# Substitutions in a nanobody against the ribonuclease P protein component

The surface covered by this nanobody combined stretches of strand with nearby loops and helical segments, and offered hydrophobic side chains, polar side chains and exposed backbone. It belonged to the ribonuclease P protein component of a Flavobacteriaceae bacterium. All structures and binding effects described here were predicted by a model, and none is an experimental finding.

Target sequence: MIILPPKNNALKLRPLRGNNKIDSLFKNGLTSHSPALILKFQLDDNSLLKEFCVSVSKKKIPRAVDRNKIKRLLREIIRKNYNSIPSGKFLFIYNNNQIPTFASLCNEIEKLLNGL

Starting nanobody (VHH): QVQLVESGGGLAQAGGSLRLSCAASGRYSRAYPRAWFRQPPGKEREFVAAGISVDGSTYYADSVKGRFTISRDNAKNTVYLQMNSLKPEDTAVYYCAALNTNDVSNPDKVTYWGQGTQVTVSS

Co-folded model of the target and the binder:
């Protein structure tokens, strides 16, 4: 039986916003990685709030249309994995030169989150 | 909540060795870098050594470099500090720390502390 989170918990997965927060994650955040992804993150055991943003390496994926497609896939997969995301701040960076499939991103996101 | 439990402290002679252990438990405990700090008598806590769990990077205070080695057993979620060539100035309470940042040498950024274990090095 899959136990779904309460509705208010589902609404606490929010966009990570603010240059200072994002810069802090780049400089001081914890790091986890998979073949195509880098995850910068900070945990917050005192909160129910989960904030995330996605980024795609402009150096690796030069065309904006491709980057935007990858960003949309990442956001969809991350939202579906709400229950696997701890409370805190998360920056997911796609860092590969190949355009991913939905299935490959699902596998990598799930492995990253399960490894936490 | 992460809990840290140190063990392995005690009395050693100068030139001797001790190995400290820090077992971690609690949800997401594996994601936190672990560090060792120490508090010598009458002094503030100072950084000793750290390991970044993801990339395996290690860092050491200059005063212990070449003598102390930090290591990790991922299966036991335990971090070790092998202390060789001990000196009387290594006498301190040694604290295990878990940090929510890669800036691992700053005690003000420690998220969880262990209880501490006494190390005494005699001449």
């Amino acid at each position: 039986m899959i136990i779904l989170p309460p509705k208010n918990n589902a609404l606490k997965l929010r966009p990570l916003r603010g240059n200072n927060k994002i810069d802090s994650l780049f400089k001081n955040g914890l790091t986890s990685h998979s073949p195509a992804l880098i995850l910068k993150f900070q945990l917050d055991d005192n909160s129910l709030l989960k904030e995330f943003c996605v980024s795609v390496s402009k150096k690796k994926i030069p065309r904006a249309v491709d980057r935007n497609k990858i960003k949309r896939l990442l956001r969809e997969i991350i939202r579906k994995n709400y229950n696997s995301i701890p409370s805190g701040k998360f920056l997911f960076i796609y860092n590969n030169n190949q355009i991913p499939t939905f299935a490959s991103l699902c596998n990598e996101i799930e492995k990253l989150l399960n490894g936490l | 909540q992460v809990q840290l439990v140190e063990s392995g402290g005690g009395l050693a002679q100068a030139g001797g060795s001790l190995r400290l252990s820090c077992a971690a438990s609690g949800r997401y405990s594996r994601a936190y870098p672990r560090a060792w700090f120490r508090q010598p008598p009458g002094k503030e806590r100072e950084f000793v050594a750290a390991g970044i769990s993801v990339d395996g990077s290690t860092y050491y205070a200059d005063s212990v470099k070449g003598r102390f080695t930090i290591s990790r057993d991922n299966a036991k979620n335990t971090v070790y500090l092998q202390m060789n060539s001990l000196k009387p100035e290594d006498t301190a309470v040694y604290y295990c720390a878990a940090l929510n940042t890669n800036d691992v040498s700053n005690p003000d950024k420690v998220t969880y502390w262990g209880q501490g274990t006494q190390v005494t090095v005699s001449s």

Residues are numbered sequentially along each chain, without an antibody numbering scheme. Every substitution was made in the binder, and each variant was compared with the baseline, meaning the best design up to that point.

## Variant 1: A31G

Binder Ala31, in CDR1, rested against target Phe41. With A31G in place, predicted binding fell, and the model could not place the nanobody reliably. Glycine removes a methyl group and frees the backbone, which this particular design may have been unable to afford. The starting design remained the baseline.

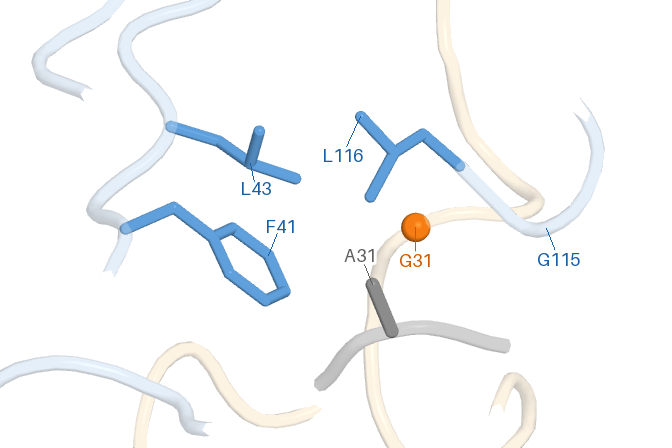
A31G near target Phe41, Leu43, Gly115 and Leu116, with the old side chain in gray, the new one in orange and target residues in blue. Dashes in these pictures mark polar contacts in a single prediction; the text follows the consensus of the predictions, so the two can differ.

## Variant 2: R27S and N100I

In CDR1, Arg27 only grazed target Asn83. In CDR3, Asn100 lay against target Gln42 and Leu43 and hydrogen-bonded to the Leu43 backbone. Making both changes brought a decline in predicted binding, with no dependable arrangement of the complex. An isoleucine side chain cannot form that hydrogen bond, a plausible cost, although R27S could also have contributed. Neither was kept.

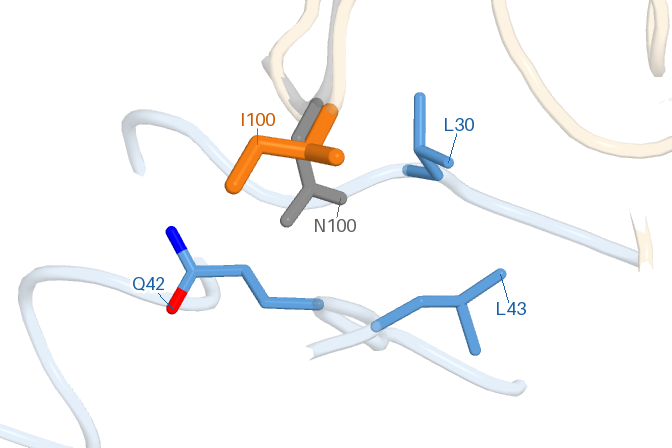
N100I beside target Leu30, Gln42 and Leu43.

## Variant 3: Y32F

The ring of Tyr32, in CDR1, leaned on target Leu43. The predicted outcome for Y32F was a loss of affinity, and the binding position became uncertain. Phenylalanine keeps the ring and lacks only the hydroxyl, so that polar group may have mattered, even though it had no steady partner in the starting design. Tyrosine was retained.

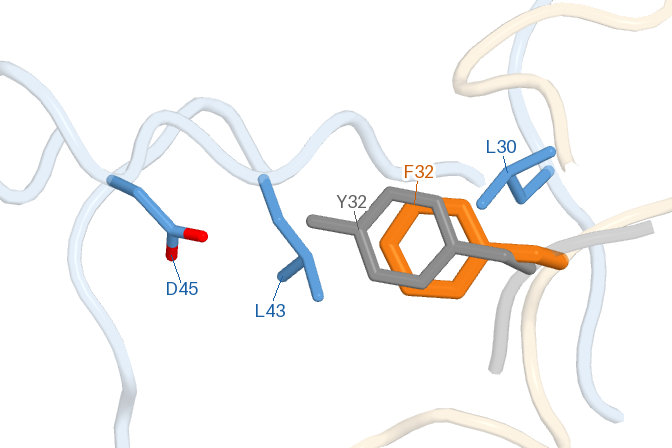
Y32F with target Leu30, Leu43 and Asp45.

## Variant 4: V54Y

Val54, in CDR2, touched target Thr31 and Ser32. V54Y was roughly neutral for modelled binding. The tyrosine kept the contact with Thr31 and lost the one with Ser32, which suggested that a large ring could fit here but had little to add. The baseline kept its valine.

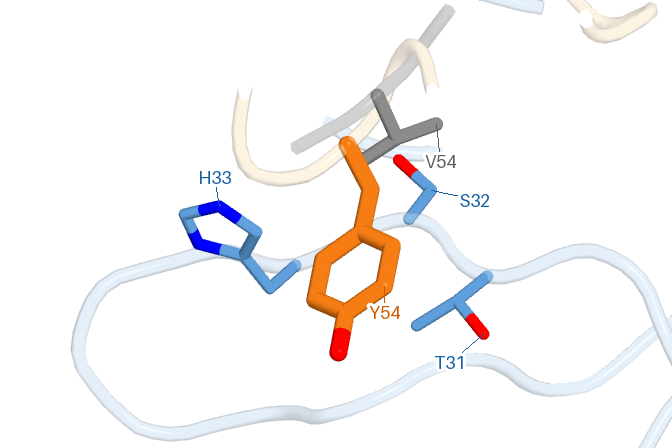
V54Y next to target Thr31, Ser32 and His33.

## Variant 5: S53F, D55N and D108S

Ser53 and Asp55 in CDR2 and Asp108 in CDR3 all lacked a steady contact with the target. The triple variant showed greatly improved predicted binding and became the baseline.

Asn55 now hydrogen-bonded to the backbone of target Thr31, while Phe53 and Ser108 made no lasting contact. Binder Val54 moved from target Thr31 to Phe41, which binder Ala31 left. New hydrogen bonds joined the binder's Gln1 backbone to target Asp45 and its Arg27 to the target Asn83 backbone. Asparagine can donate a hydrogen bond to a backbone carbonyl, as charged aspartate cannot. That made D55N an attractive explanation, but its share of the gain was not isolated.

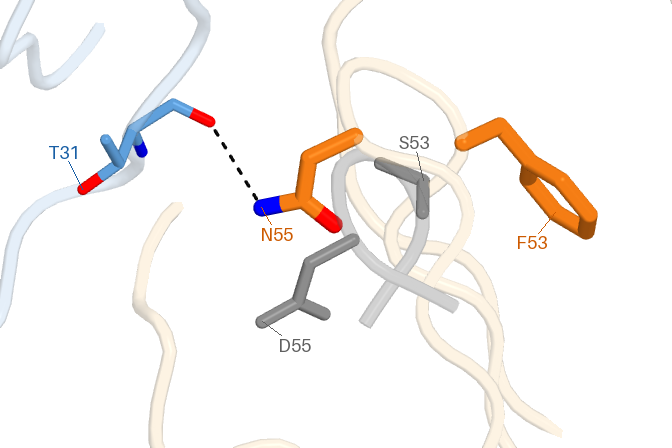
D55N and S53F, shown with target Thr31.

## Variant 6: P33A

Pro33, in CDR1, sat against target Leu30. For the P33A variant, binding was expected to deteriorate sharply, and no trustworthy complex emerged. Proline restricts the backbone as well as supplying a nonpolar surface, and the loop may have needed that restraint in this sequence context. The baseline was unchanged.

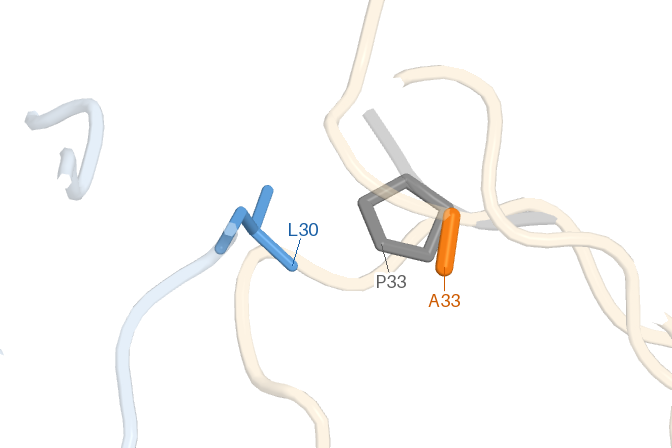
P33A near target Leu30, with the variant overlaid on the earlier design's pose.

## Variant 7: L99I and D103N

Neither Leu99 nor Asp103, both in CDR3, engaged the target consistently. With L99I and D103N in place, predicted binding stayed about level.

The new side chains also stayed clear of the target. Binder Thr101 exchanged its hydrogen bond to the target Asn28 backbone for simple contact with that residue, and the binder's Asn100 backbone lost a bond to target Gln42. Conservative changes away from the interface were apparently tolerated, despite these small rearrangements. The pair was not carried forward.

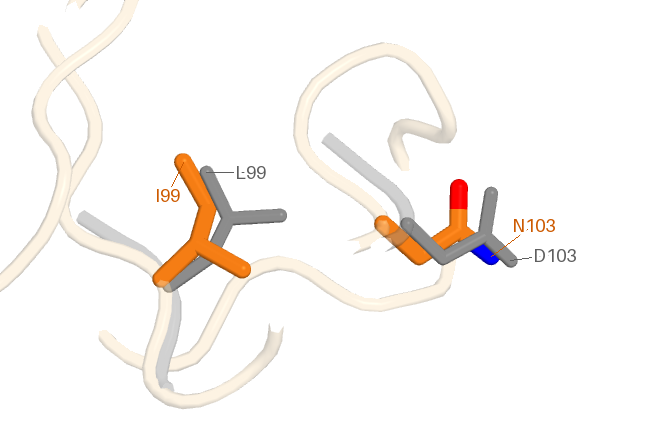
L99I and D103N, with no target residue close enough to be drawn.

## Variant 8: Y32W, I52L and V54Q

Binder Tyr32 by now both touched target Leu43 and hydrogen-bonded to Asp45. In CDR2, Ile52 brushed target Leu30, and Val54 lay on Phe41. Changing all three produced a steep decline in predicted binding, and the model settled on no clear placement.

Tryptophan is bulkier than tyrosine and lacks its hydroxyl, leucine branches differently from isoleucine, and glutamine would bring a polar amide to an aromatic surface. Any of these could have hurt, and all were discarded.

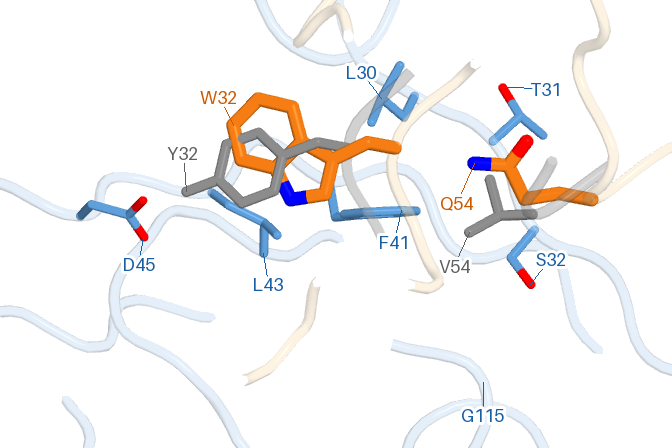
V54Q and Y32W among target Leu30, Thr31, Ser32, Phe41, Leu43 and Asp45.

## Variant 9: N102T

Asn102, in CDR3, hydrogen-bonded to the backbone of target Lys27 and Gly29. It also lay against target Asn28, with which it shared a backbone-to-backbone bond. The prediction for N102T was a large loss of affinity, with the complex left poorly defined. Threonine is polar too, but its short, branched side chain probably could not reproduce the reach and bonding geometry of the amide. Asparagine stayed.

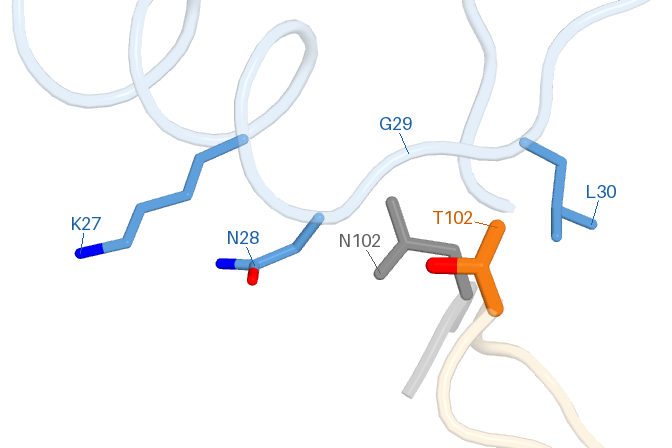
N102T alongside target Lys27, Asn28, Gly29 and Leu30.

## Variant 10: R27G, Y28D and R30P

In CDR1, Arg27 bonded to the target Asn83 backbone, Tyr28 covered target Pro86 and Leu116, and Arg30 lightly touched target Asn114 and Leu116. Together, the three substitutions were a heavy loss for modelled binding and gave no reliable docking position.

They removed a hydrogen-bond donor, put a charge against a nonpolar patch and constrained the backbone with proline. These possible costs could not be separated, and the set was dropped.

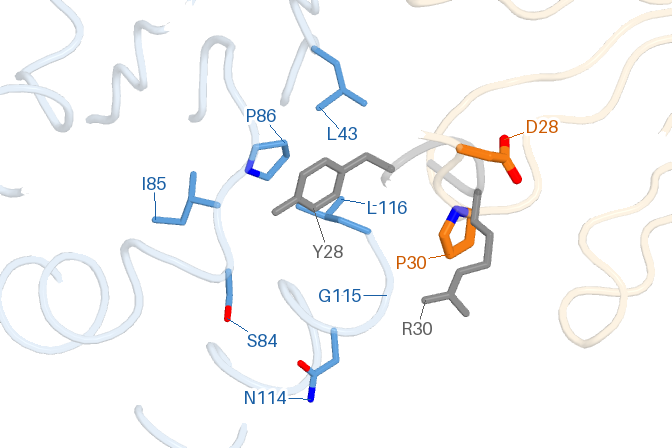
Y28D and R30P near target Pro86, Asn114, Gly115 and Leu116, with the variant overlaid on the earlier design's pose.

## Variant 11: N55L

Binder Asn55 formed a hydrogen bond with the backbone of target Thr31. The N55L variant showed much weaker predicted binding and was not adopted.

Leucine still touched Thr31 but could not bond through its side chain. Binder Arg27 and Tyr32 also lost their bonds to target Asn83 and Asp45, and Ala31 replaced Val54 against target Phe41. Since leucine is close to asparagine in size, this single substitution suggested that the amide helped to position the wider interface.

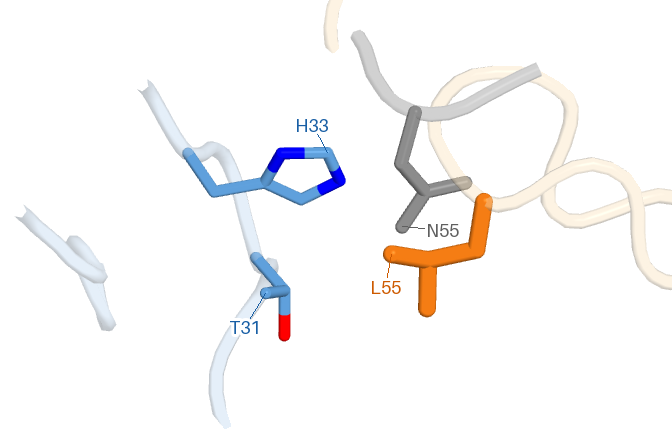
N55L beside target Thr31 and His33.

## Variant 12: Y32V, T101F and Y112N

Binder Tyr32 contacted target Leu43 and bonded to Asp45. In CDR3, Thr101 bonded to the target Asn28 backbone, and Tyr112 also bonded to Asp45. For this variant, binding was expected to deteriorate severely, and the nanobody's position could not be established.

Three hydroxyl groups disappeared at once, including those of both tyrosines at Asp45. Lost hydrogen bonds were a likely cause, although every side chain changed in size as well. The baseline stood.

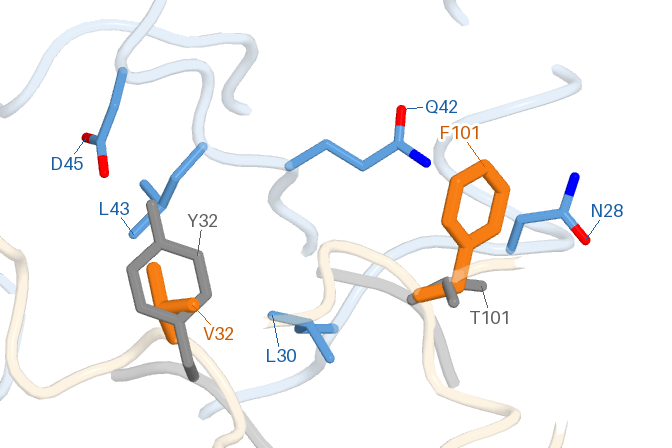
T101F and Y32V with target Asn28, Leu30, Gln42, Leu43 and Asp45.

## Variant 13: A31G and R34M

In the current baseline, binder Ala31 touched target Leu116, while Arg34, also in CDR1, had no steady target contact. With A31G and R34M in place, predicted binding rose greatly, and this design became the baseline.

Gly31 lightly skirted target Leu30, Phe41, Leu43, Gly115 and Leu116, and Met34 made no lasting contact. Binder Arg27 left target Asn83 to lie against Asp45 and bond to its backbone. Binder Gln1 switched its bond from target Asp45 to Asn46, and Tyr28 lost contact with target Pro86.

Glycine may have let CDR1 settle more closely, or methionine may have altered the support behind the loop. A31G alone had lowered predicted binding in the starting design, so the gain depended on R34M, the intervening substitutions, or some combination with them.

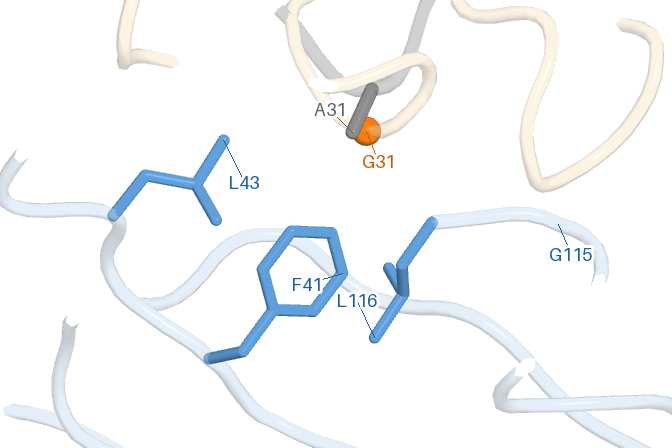
A31G surrounded by target Phe41, Leu43, Gly115 and Leu116.

## Variant 14: G31Y

Binder Gly31 sat just within reach of target Leu30, Phe41, Leu43, Gly115 and Leu116. Changing it to tyrosine caused a major decline in predicted binding, with no convincing fit to the target. A position so closely surrounded probably had no room for an aromatic ring, however hydrophobic its neighbours. Glycine was kept.

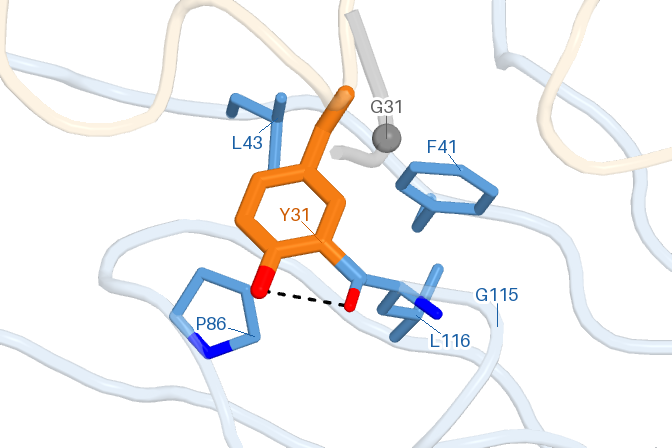
G31Y amid target Phe41, Leu43, Pro86, Gly115 and Leu116.

## Variant 15: S29L, N55D and D103N

Ser29, in CDR1, nestled against target Leu43 and Pro86. Binder Asn55 now only grazed target Thr31, and Asp103 had no steady partner. The predicted outcome for these substitutions was a large loss of affinity, and the binding arrangement was unresolved.

Leucine may have crowded the space that serine occupied, and aspartate removed the donor at position 55. D103N seemed a less likely cause, having been tolerated alongside L99I in an earlier baseline. None was retained.

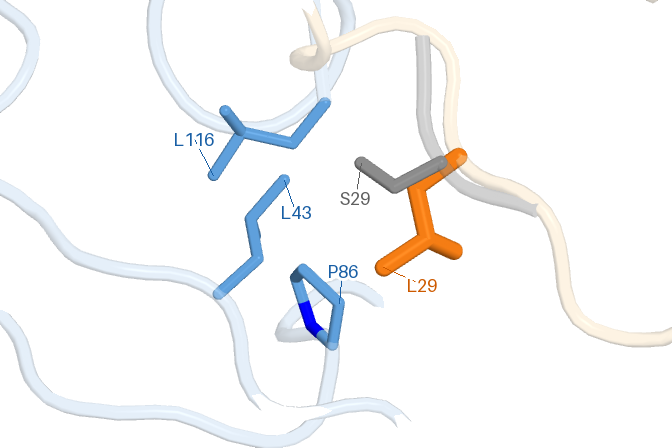
S29L near target Leu43, Pro86 and Leu116, with the variant overlaid on the earlier design's pose.

## Variant 16: Y32M

In this baseline, the steady contact of binder Tyr32 was with target Leu43. Y32M was a large loss for computed binding and was set aside.

Methionine still reached Leu43, but binder Ser29 lost contact with that residue, Arg30 left target Leu116, and Gln1 lost its bond to target Asn46. Taken with Y32F, this suggested that hydrophobic contact was not enough, and that the ring and hydroxyl together helped to seat CDR1.

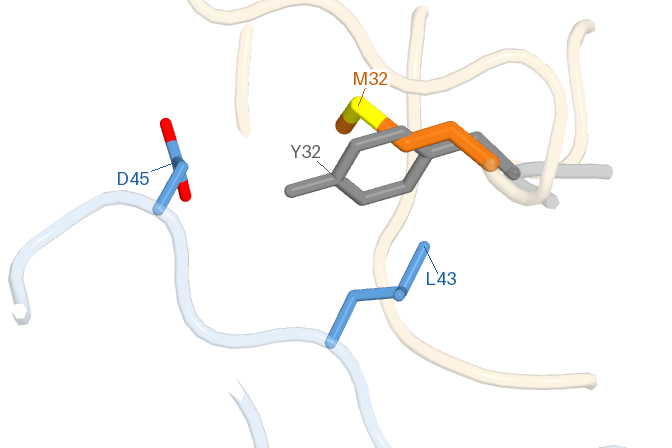
Y32M with target Leu43 and Asp45.

## Variant 17: P33A

Binder Pro33 still lay against target Leu30, now in a loop carrying Gly31 and Met34. The P33A variant showed improved predicted binding and became the baseline.

Alanine preserved the Leu30 contact. Binder Arg27 returned from target Asp45 to bond with the Asn83 backbone, while Tyr28 gained a bond to that same backbone and a contact with target Ser84. Binder Gln1 lost its bond to target Asn46.

The same substitution had sharply lowered predicted binding in variant 6, whose baseline differed only at positions 31 and 34. Those changes may have reshaped the loop so that it no longer benefited from proline's restraint.

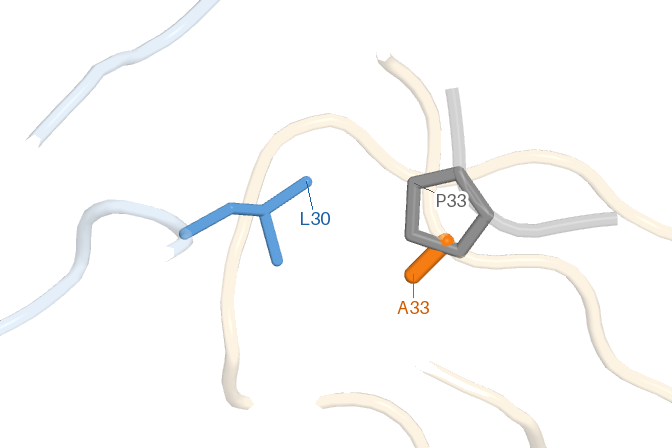
P33A next to target Leu30.

## The final design

The best design overall was variant 17, which carried A31G, P33A, R34M, S53F, D55N and D108S. Its predicted binding was far better than that of the starting nanobody, and its interface was modelled with confidence.

Final sequence: QVQLVESGGGLAQAGGSLRLSCAASGRYSRGYAMAWFRQPPGKEREFVAAGIFVNGSTYYADSVKGRFTISRDNAKNTVYLQMNSLKPEDTAVYYCAALNTNDVSNPSKVTYWGQGTQVTVSS

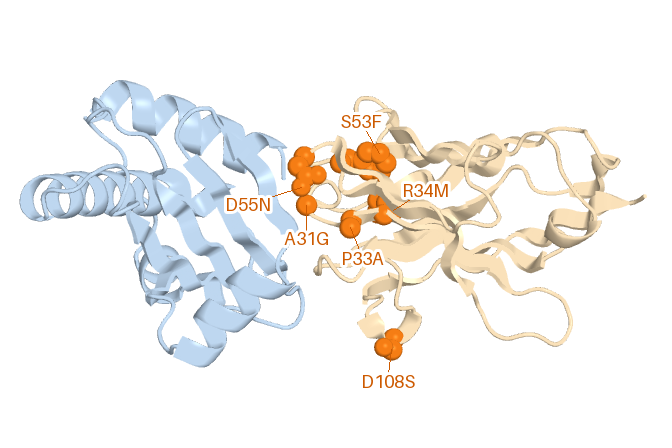
The whole final complex, with the target in pale blue, the binder in pale orange and the side chains that differ from the start as orange spheres.

## What this target wants from a binder

The predictions favored polar side chains able to bond to the target's exposed backbone. The best evidence came from binder Asn102, at target Lys27 to Gly29, and binder Asn55, at target Thr31, where threonine and leucine respectively were poor replacements. Binder Asn100 and Thr101 bonded to the backbone of target Leu43 and Asn28, Arg27 and Tyr28 to that of Asn83, and Arg30 to that of Asn114 and Leu116. These positions were changed only in groups, so their individual importance was less certain.

The target's nonpolar residues were covered by side chains of particular sizes. Tyrosine was favored at binder position 32, where it lay on target Leu43 and joined binder Tyr112 in bonding to Asp45. Binder Tyr28 covered target Pro86 and Leu116, Ala33 and Ile52 met Leu30, and Val54 met Phe41. Position 31 favored a very small residue.

The models argued against bulk at position 31, replacing Tyr32, and giving up the amides at 55 and 102. They favored Gly31 and Ala33 only in the later sequences that also carried Met34, so neither should be assumed to help in another CDR1 context.